The target was a DUF5069 domain-containing protein from a Vulcanimicrobiota bacterium, possibly a single domain of it.

Target sequence: MNWPAVMDALDLTKRPPRSPRELLPGLQLFMAARTVDKLRATLPGGNIGDYQITGFSSSLLNALGVAEGVLRKVIAEAASEEEVARWIREHTDPERYHEINAKLEGRTVGERLNDPEFLRRYPSARNLPPETSRLDHLVVDDAESFREGSI

Starting minibinder sequence: NEKLIAELRNIIEMAREYFERVARELRRMRDPEAAKRRIRKALEWLVNRIFNYKGKVAAAGNDDPDDRSTDRRRRERLLRRLLRIFLGIDDHHH

Predicted starting complex, target first:
């Protein structure tokens, strides 16, 4: 529960989680920082808002062989983000990270443009090049969801 | 699904521990408005965990990207009901 300086990151109604491309210290793994932010928001006293621990966060955790509940407990007990990143490095296989990153990054907006439900949930996807990584699309969607709250 | 059952059990365990802690804090509080804010915060947490779990159940079998739930109004409605139950059981401030 003690993340010394970043209590605002626990309330995802006020700002989005970190970008999928943003890395935890010393951990070359897409989606990790974003997943940690969402997990912090699920701890007592946090607010995950409209975000969910599904999709790419679930894909990351499955690829790492890490149970969500286990990582949540590690986060709750850690004194720092560096401690969480170290735990992940020590309990997973860093030789697989480039493969995991490539799989996550390789998912494109174009793969879902034939799905009307996807376009209804993510109208901004229509305006992006089909080769856009869905990791980058999440950042666009983050920005849109908070602009709606302003309007 | 064993993973979904384990997650539900985890939510129940965390909720018990969290609300027991909140109850202890409330006994020491002197400001009724601060007490209401603490209860509201705890209930917001619980409602978010319930709807996050619902989202996982609904997404079982195939993944959408990491994005917003579509149930904000239902979440807020449940929160209002819980606030009435927990604060309104005192019958003073519904």
């Amino acid at each position: 529960m003690n993340w010394p300086a970043v209590m605002d990151a626990l309330d995802l109604t006020k700002r989005p989680p970190r970008s999928p491309r943003e890395l935890l210290p010393g951990l070359q793994l897409f989606m990790a920082a974003r997943t940690v932010d969402k997990l912090r928001a699920t701890l007592p006293g946090g607010n995950i808002g409209d975000y969910q621990i599904t999709g790419f966060s679930s894909s990351l955790l499955n690829a790492l062989g890490v149970a969500e509940g286990v990582l949540r407990k590690v986060i709750a007990e850690a004194a720092s983000e560096e401690e969480v990143a170290r735990w992940i490095r020590e309990h997973t296989d860093p030789e697989r990270y480039h493969e995991i990153n490539a799989k996550l990054e390789g998912r494109t907006v174009g793969e879902r443009l034939n799905d009307p439900e996807f376009l209804r949930r993510y109208p901004s996807a229509r305006n992006l090049p089909p080769e856009t990584s869905r990791l980058d699309h999440l950042v666009v969607d983050d920005a849109e969801s908070f602009r709606e709250g302003s309007i | 699904n064993e993973k979904l059952i384990a997650e539900l059990r985890n939510i129940i365990e965390m909720a018990r521990e969290y609300f027991e802690r909140v109850a202890r804090e409330l006994r020491r509080m002197r400001d009724p408005e601060a007490a209401k804010r603490r209860i509201r915060k705890a209930l917001e947490w619980l409602v978010n965990r319930i709807f996050n779990y619902k989202g996982k159940v609904a997404a079982a079998g195939n993944d959408d990207p990491d994005d917003r739930s579509t149930d904000r109004r239902r979440r807020e409605r449940l929160l209002r009901r819980l606030l009435r139950i927990f604060l309104g059981i005192d019958d003073h401030h519904h």

All structures and binding effects described here were computed and would need to be confirmed by experiment.

The p.Arg68Gly variant probably bound much less strongly than the starting design, which served as the template (the best design so far). In the binder's loop, Arg68 had rested against target Asp50 and formed a salt bridge with Asp141. Glycine offered only a backbone hydrogen bond to target Tyr122, and neighboring Ser69 lost its backbone pairing with Asp50. This acidic patch appeared to need a long, positive side chain.

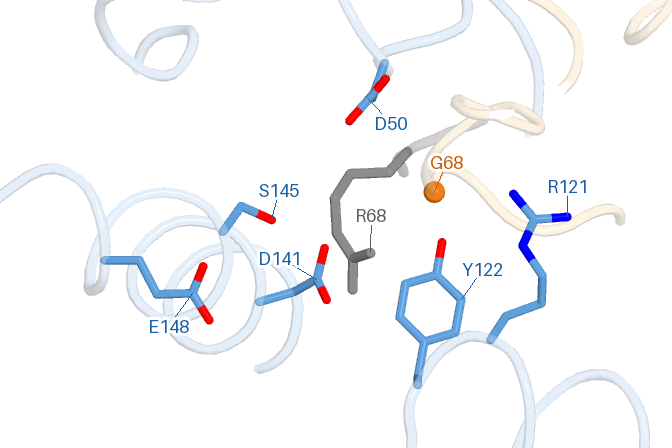
The p.Arg68Gly site with target Asp50, Tyr122 and Asp141, showing the old side chain in gray, the new residue in orange and the target in blue. Each close-up shows one of several predicted models, with close polar atoms joined by dashes; only those that persist from model to model count as bonds in the text.

Computed for p.Pro65Ala: essentially unaltered binding to the target. Loop residue Pro65 had leaned on target Phe56, whereas alanine only grazed Thr54 and Gly55. Binder Asp64 gained a backbone hydrogen bond to target Arg112. The proline ring seemed dispensable.

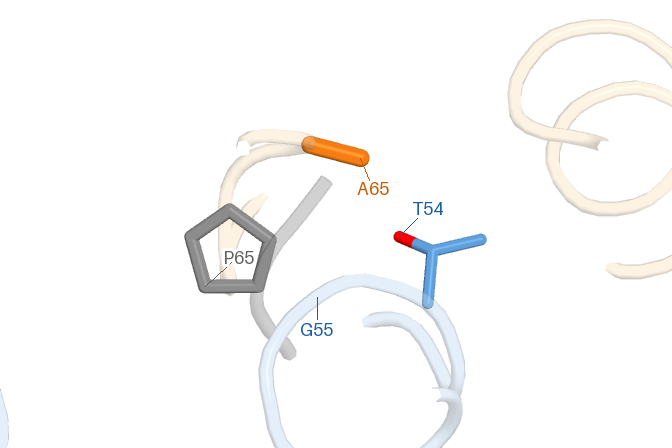
The p.Pro65Ala site with target Thr54 and Gly55, with the old binder overlaid on the new pose.

One would expect the p.Asn48Lys variant to bind far more weakly than the template. Asn48, in the binder's second helix, had hydrogen-bonded to target Asn47 and lain against Ile48. Lysine yielded no reliable bound arrangement, so its contacts could not be read. A long, charged chain may have been a poor substitute for the compact amide.

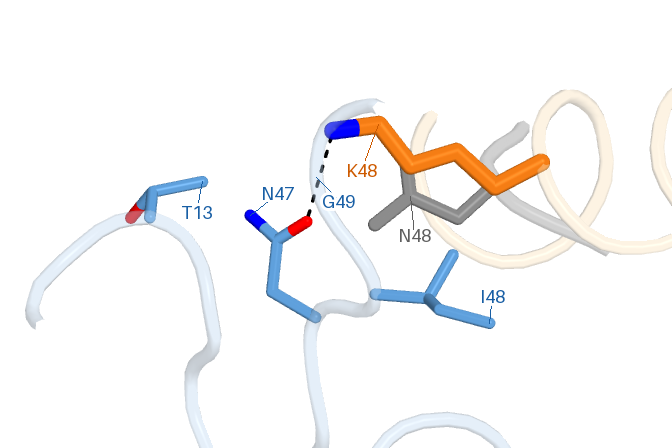
The p.Asn48Lys site with target Asn47, Ile48 and Gly49.

The p.Asp66Phe variant was annotated as probably a better binder and became the template. Asp66, in the loop, had hardly reached target Gln52, Thr54 and Gly55. Phenylalanine nestled among target Arg112, Glu117, Phe118, Arg121 and Tyr122, while its backbone hydrogen-bonded to Gln52 and Thr54. The ring presumably filled an unused niche formed by aromatic residues and the nonpolar stems of charged ones.

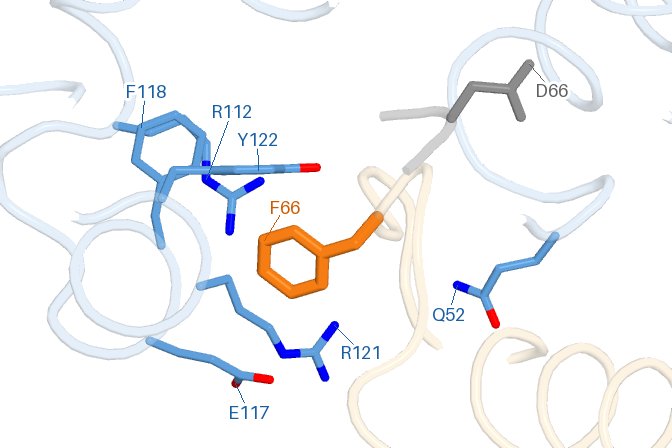
The p.Asp66Phe site with target Gln52, Arg112, Phe118, Arg121 and Tyr122, with the old binder overlaid on the new pose.

With p.Asn52Leu introduced, the predicted affinity rose, and this variant, which retained Phe66, became the template. Asn52, in the second helix, had only skirted target Ile48, Gln52 and their surroundings. Leucine settled against both, probably burying nonpolar surface more effectively. Binder Glu44 also gained a hydrogen bond to target Asn47 and binder Asp67 a contact with Tyr51, although binder Asp64 let go of target Arg107 and Arg112.

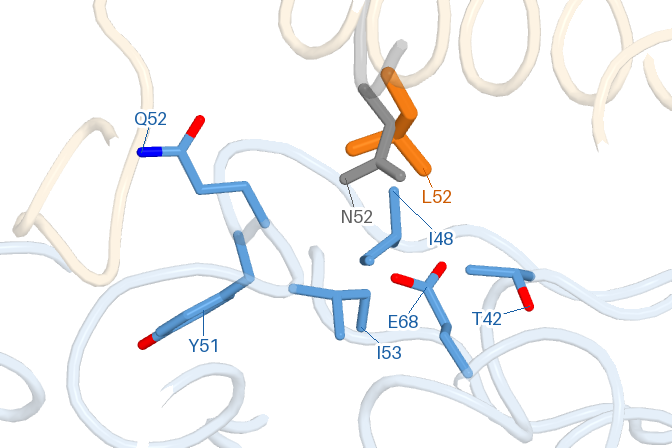
The p.Asn52Leu site with target Ile48, Tyr51 and Gln52.

The p.Asn48Leu variant probably bound much less strongly. As with lysine, no trustworthy complex emerged. Leucine is close to asparagine in size but could not have supplied its hydrogen bond to target Asn47. Together, the two replacements suggested a need for a short, polar side chain here.

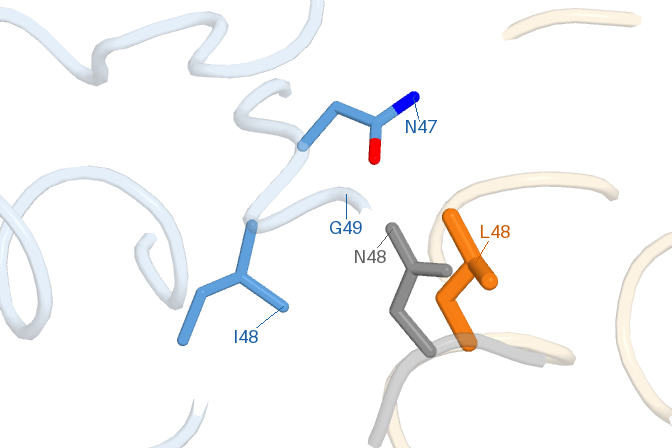
The p.Asn48Leu site with target Asn47, Ile48 and Gly49.

Computed for p.Thr70Asp: about the same binding, leaving the template unchanged. Loop residue Thr70 had rested on target Arg121. Aspartate kept that contact and formed salt bridges with Arg120 and Arg121, but also came close to target Glu117. Repulsion and the cost of shedding water may have offset the new attractions.

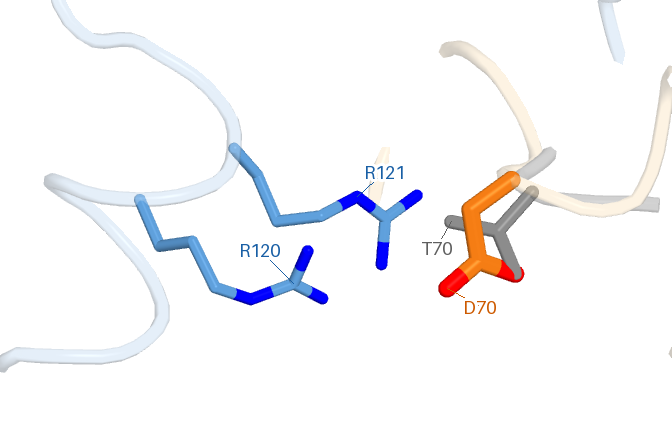
The p.Thr70Asp site with target Arg120 and Arg121.

One would expect the p.Arg49Ala variant to bind about as tightly as the template. Arg49, in the second helix, had touched target Thr42 while sitting near the like charge of target Arg72. Alanine made no lasting contact. Lost packing and relieved repulsion may have canceled, or neither mattered much.

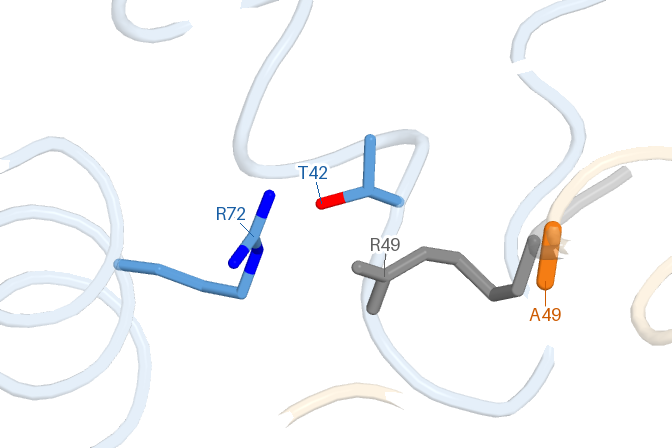
The p.Arg49Ala site with target Thr42 and Arg72.

The p.Arg72Leu variant was annotated as probably a worse binder. The binder's Arg72, in its third helix, had both lain against target Asp50 and formed a salt bridge with it. Leucine preserved only the packing, and binder Ser69 lost a hydrogen bond to the Asp50 backbone. Bulk alone apparently could not replace the charge.

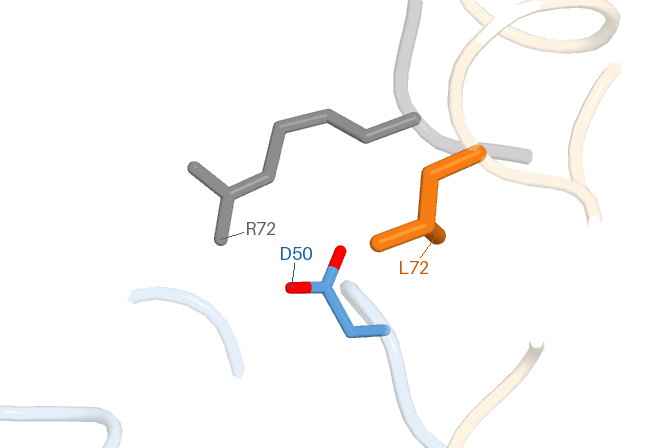
The p.Arg72Leu site with target Asp50.

With p.Trp45Tyr introduced, the predicted affinity fell sharply. Trp45, in the second helix, had covered target Leu43 and Pro44 and hydrogen-bonded to the backbone of Thr42 and Leu43. Tyrosine kept the packing but lost the hydrogen bonding, and binder Met14, Tyr18 and Glu44 lost contacts with the same target loop. Its hydroxyl evidently did not stand in for the indole NH.

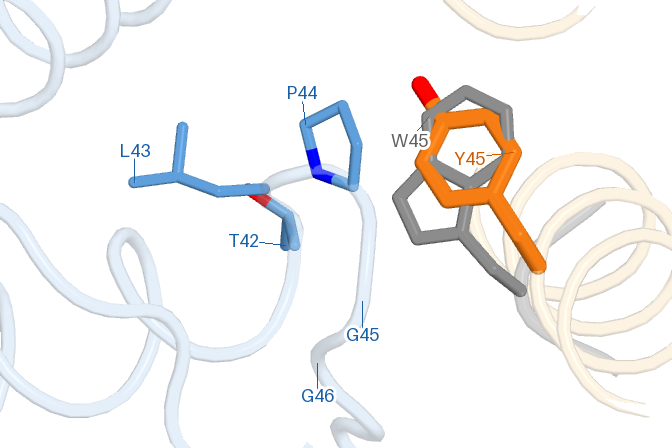
The p.Trp45Tyr site with target Thr42, Leu43 and Pro44.

The p.Tyr18Arg variant probably bound far less strongly. From the first helix, Tyr18 had contacted target Met7 and Pro44 and hydrogen-bonded to the Gly45 backbone. Arginine retained only Pro44, while binder Trp45 lost its bond to the Leu43 backbone. A flexible, charged chain seemed ill suited to this largely nonpolar surface.

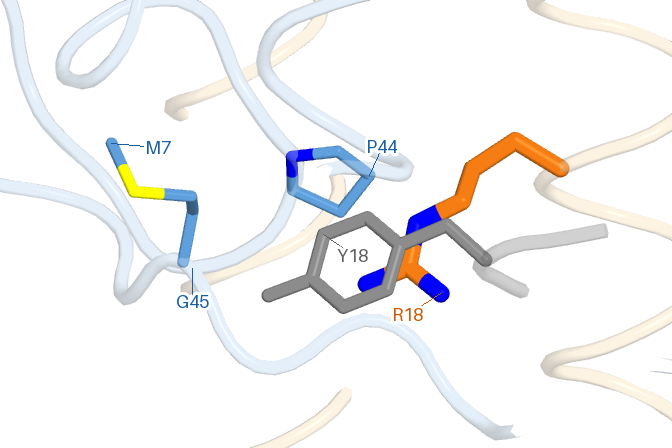
The p.Tyr18Arg site with target Met7, Pro44 and Gly45.

Computed for p.Arg68Lys: no appreciable change in binding, so arginine stayed. In the template, Arg68 lay against target Asp50, Tyr51 and Ser145 and paired with Asp141. Lysine kept the salt bridge and the packing on Asp50 and Tyr51, and hydrogen-bonded to Ser145. Set beside the glycine result, this suggested that reach and positive charge mattered more than the guanidinium group itself.

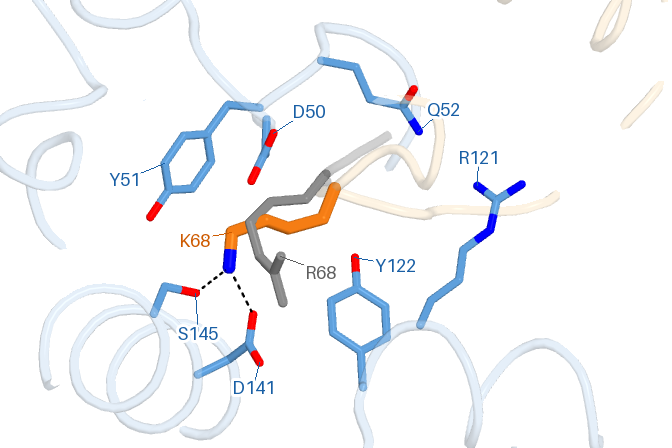
The p.Arg68Lys site with target Asp50, Tyr51, Asp141 and Ser145.

One would expect the p.Ser69Thr variant to bind roughly as tightly as the template. Like serine, threonine at this loop position hydrogen-bonded to the backbone of target Asp50 through both its own backbone and its hydroxyl. It added a contact with target Gln52, without evident benefit.

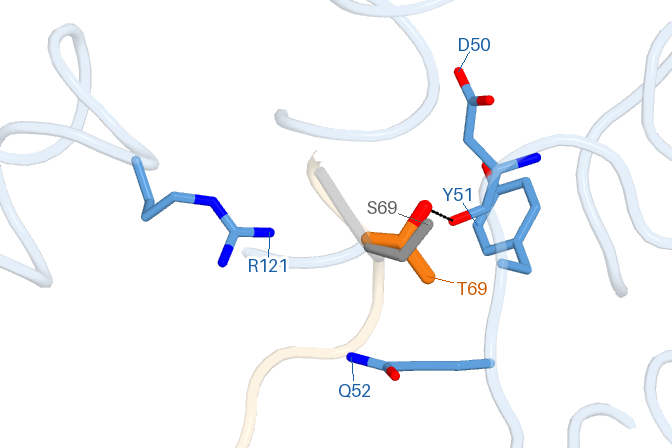
The p.Ser69Thr site with target Asp50 and Gln52.

The p.Trp45Phe variant was annotated as probably a much worse binder. Phenylalanine touched only target Pro44, giving up the Leu43 packing and the hydrogen bonding to the target backbone. Binder Met14, Tyr18 and Lys41 also lost contacts nearby. As with tyrosine, aromatic character seemed insufficient without the size and hydrogen-bond donor of the indole.

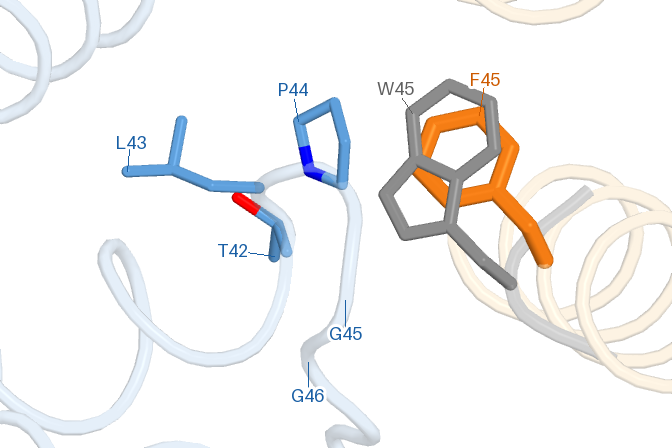
The p.Trp45Phe site with target Thr42, Leu43 and Pro44.

With p.Asp63Ala introduced, the predicted affinity held steady. Loop residue Asp63 had merely brushed target Ser58, and alanine made no persistent contact, consistent with a position at the margin of the interface.

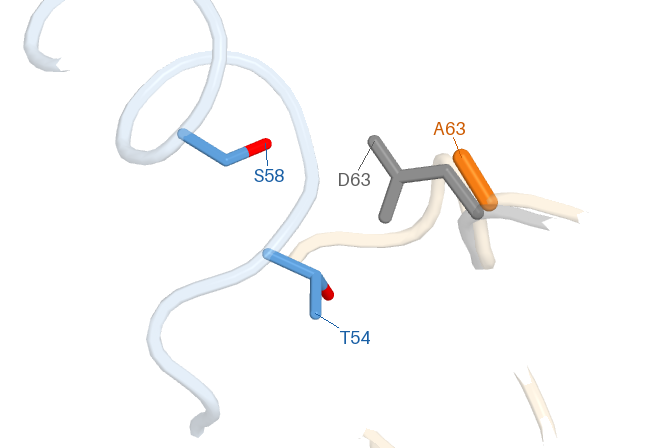
The p.Asp63Ala site with target Thr54 and Ser58.

The p.Tyr18Leu variant probably bound less strongly. Like arginine, leucine kept target Pro44 but lost both Met7 and the hydrogen bond to Gly45. The predicted penalty was milder, perhaps because a nonpolar chain suited the surface better, but tyrosine's ring and hydroxyl remained the best fit tried.

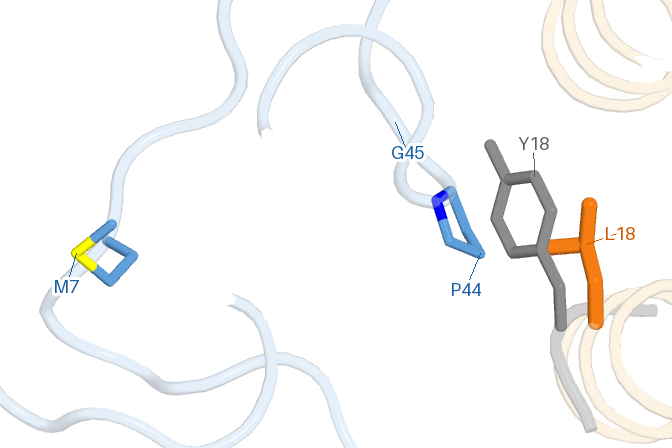
The p.Tyr18Leu site with target Met7, Pro44 and Gly45.

Computed for p.Arg75Gln: much weaker binding to the target. Arg75, in the third helix, had formed a salt bridge with target Asp50 and a hydrogen bond to the Gly49 backbone. The shorter, neutral glutamine scarcely reached Gly49, and binder Ser69 lost a hydrogen bond to the Asp50 backbone. Binder Arg68 gained a salt bridge with Asp50, which apparently did not compensate.

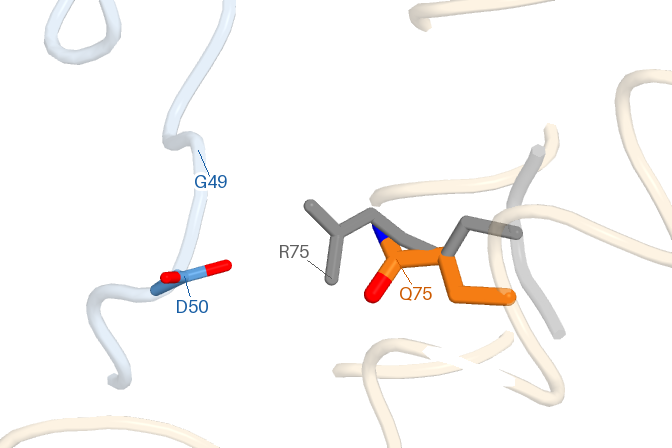
The p.Arg75Gln site with target Gly49 and Asp50.

The best design overall was p.Asn52Leu/p.Asp66Phe, which had a confidently modelled interface and was predicted to bind far better than the starting design.

Final sequence: NEKLIAELRNIIEMAREYFERVARELRRMRDPEAAKRRIRKALEWLVNRIFLYKGKVAAAGNDDPFDRSTDRRRRERLLRRLLRIFLGIDDHHH

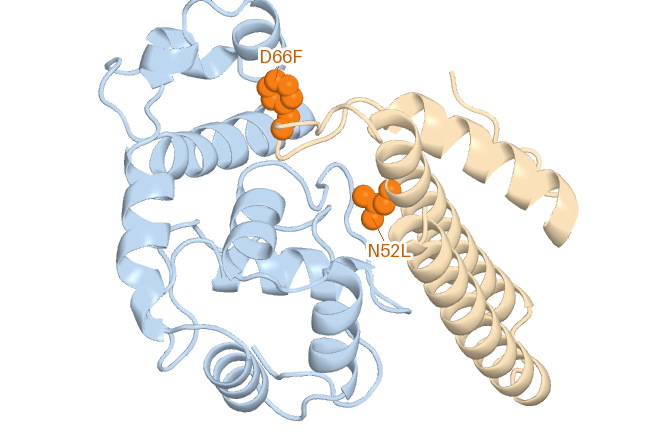
The final complex, with the target in pale blue, the binder in pale orange and the side chains changed by p.Asn52Leu/p.Asp66Phe as orange spheres.

The predictions favored a binder that gripped the target from Thr42 to Ile48 with closely matched side chains: tryptophan at binder position 45 and tyrosine at 18, each combining packing with hydrogen bonding to the backbone, and asparagine at 48, facing target Asn47. The target's acidic residues called for long, positive partners, with arginine at binder positions 72 and 75 for Asp50, and arginine or lysine at 68 for Asp141. The gains came from placing hydrophobic groups where polar ones had made little contact: leucine at 52 against target Ile48 and Gln52, and phenylalanine at 66 beside target Phe118, Arg121 and Tyr122.

Binder positions 49, 63, 65, 69 and 70 tolerated the replacements tried, and extra salt bridges at 70 brought no predicted gain. The changes to avoid, on these predictions, were a smaller aromatic at 45, arginine or leucine at 18, lysine or leucine at 48, and loss of the positive charge at 68, 72 or 75.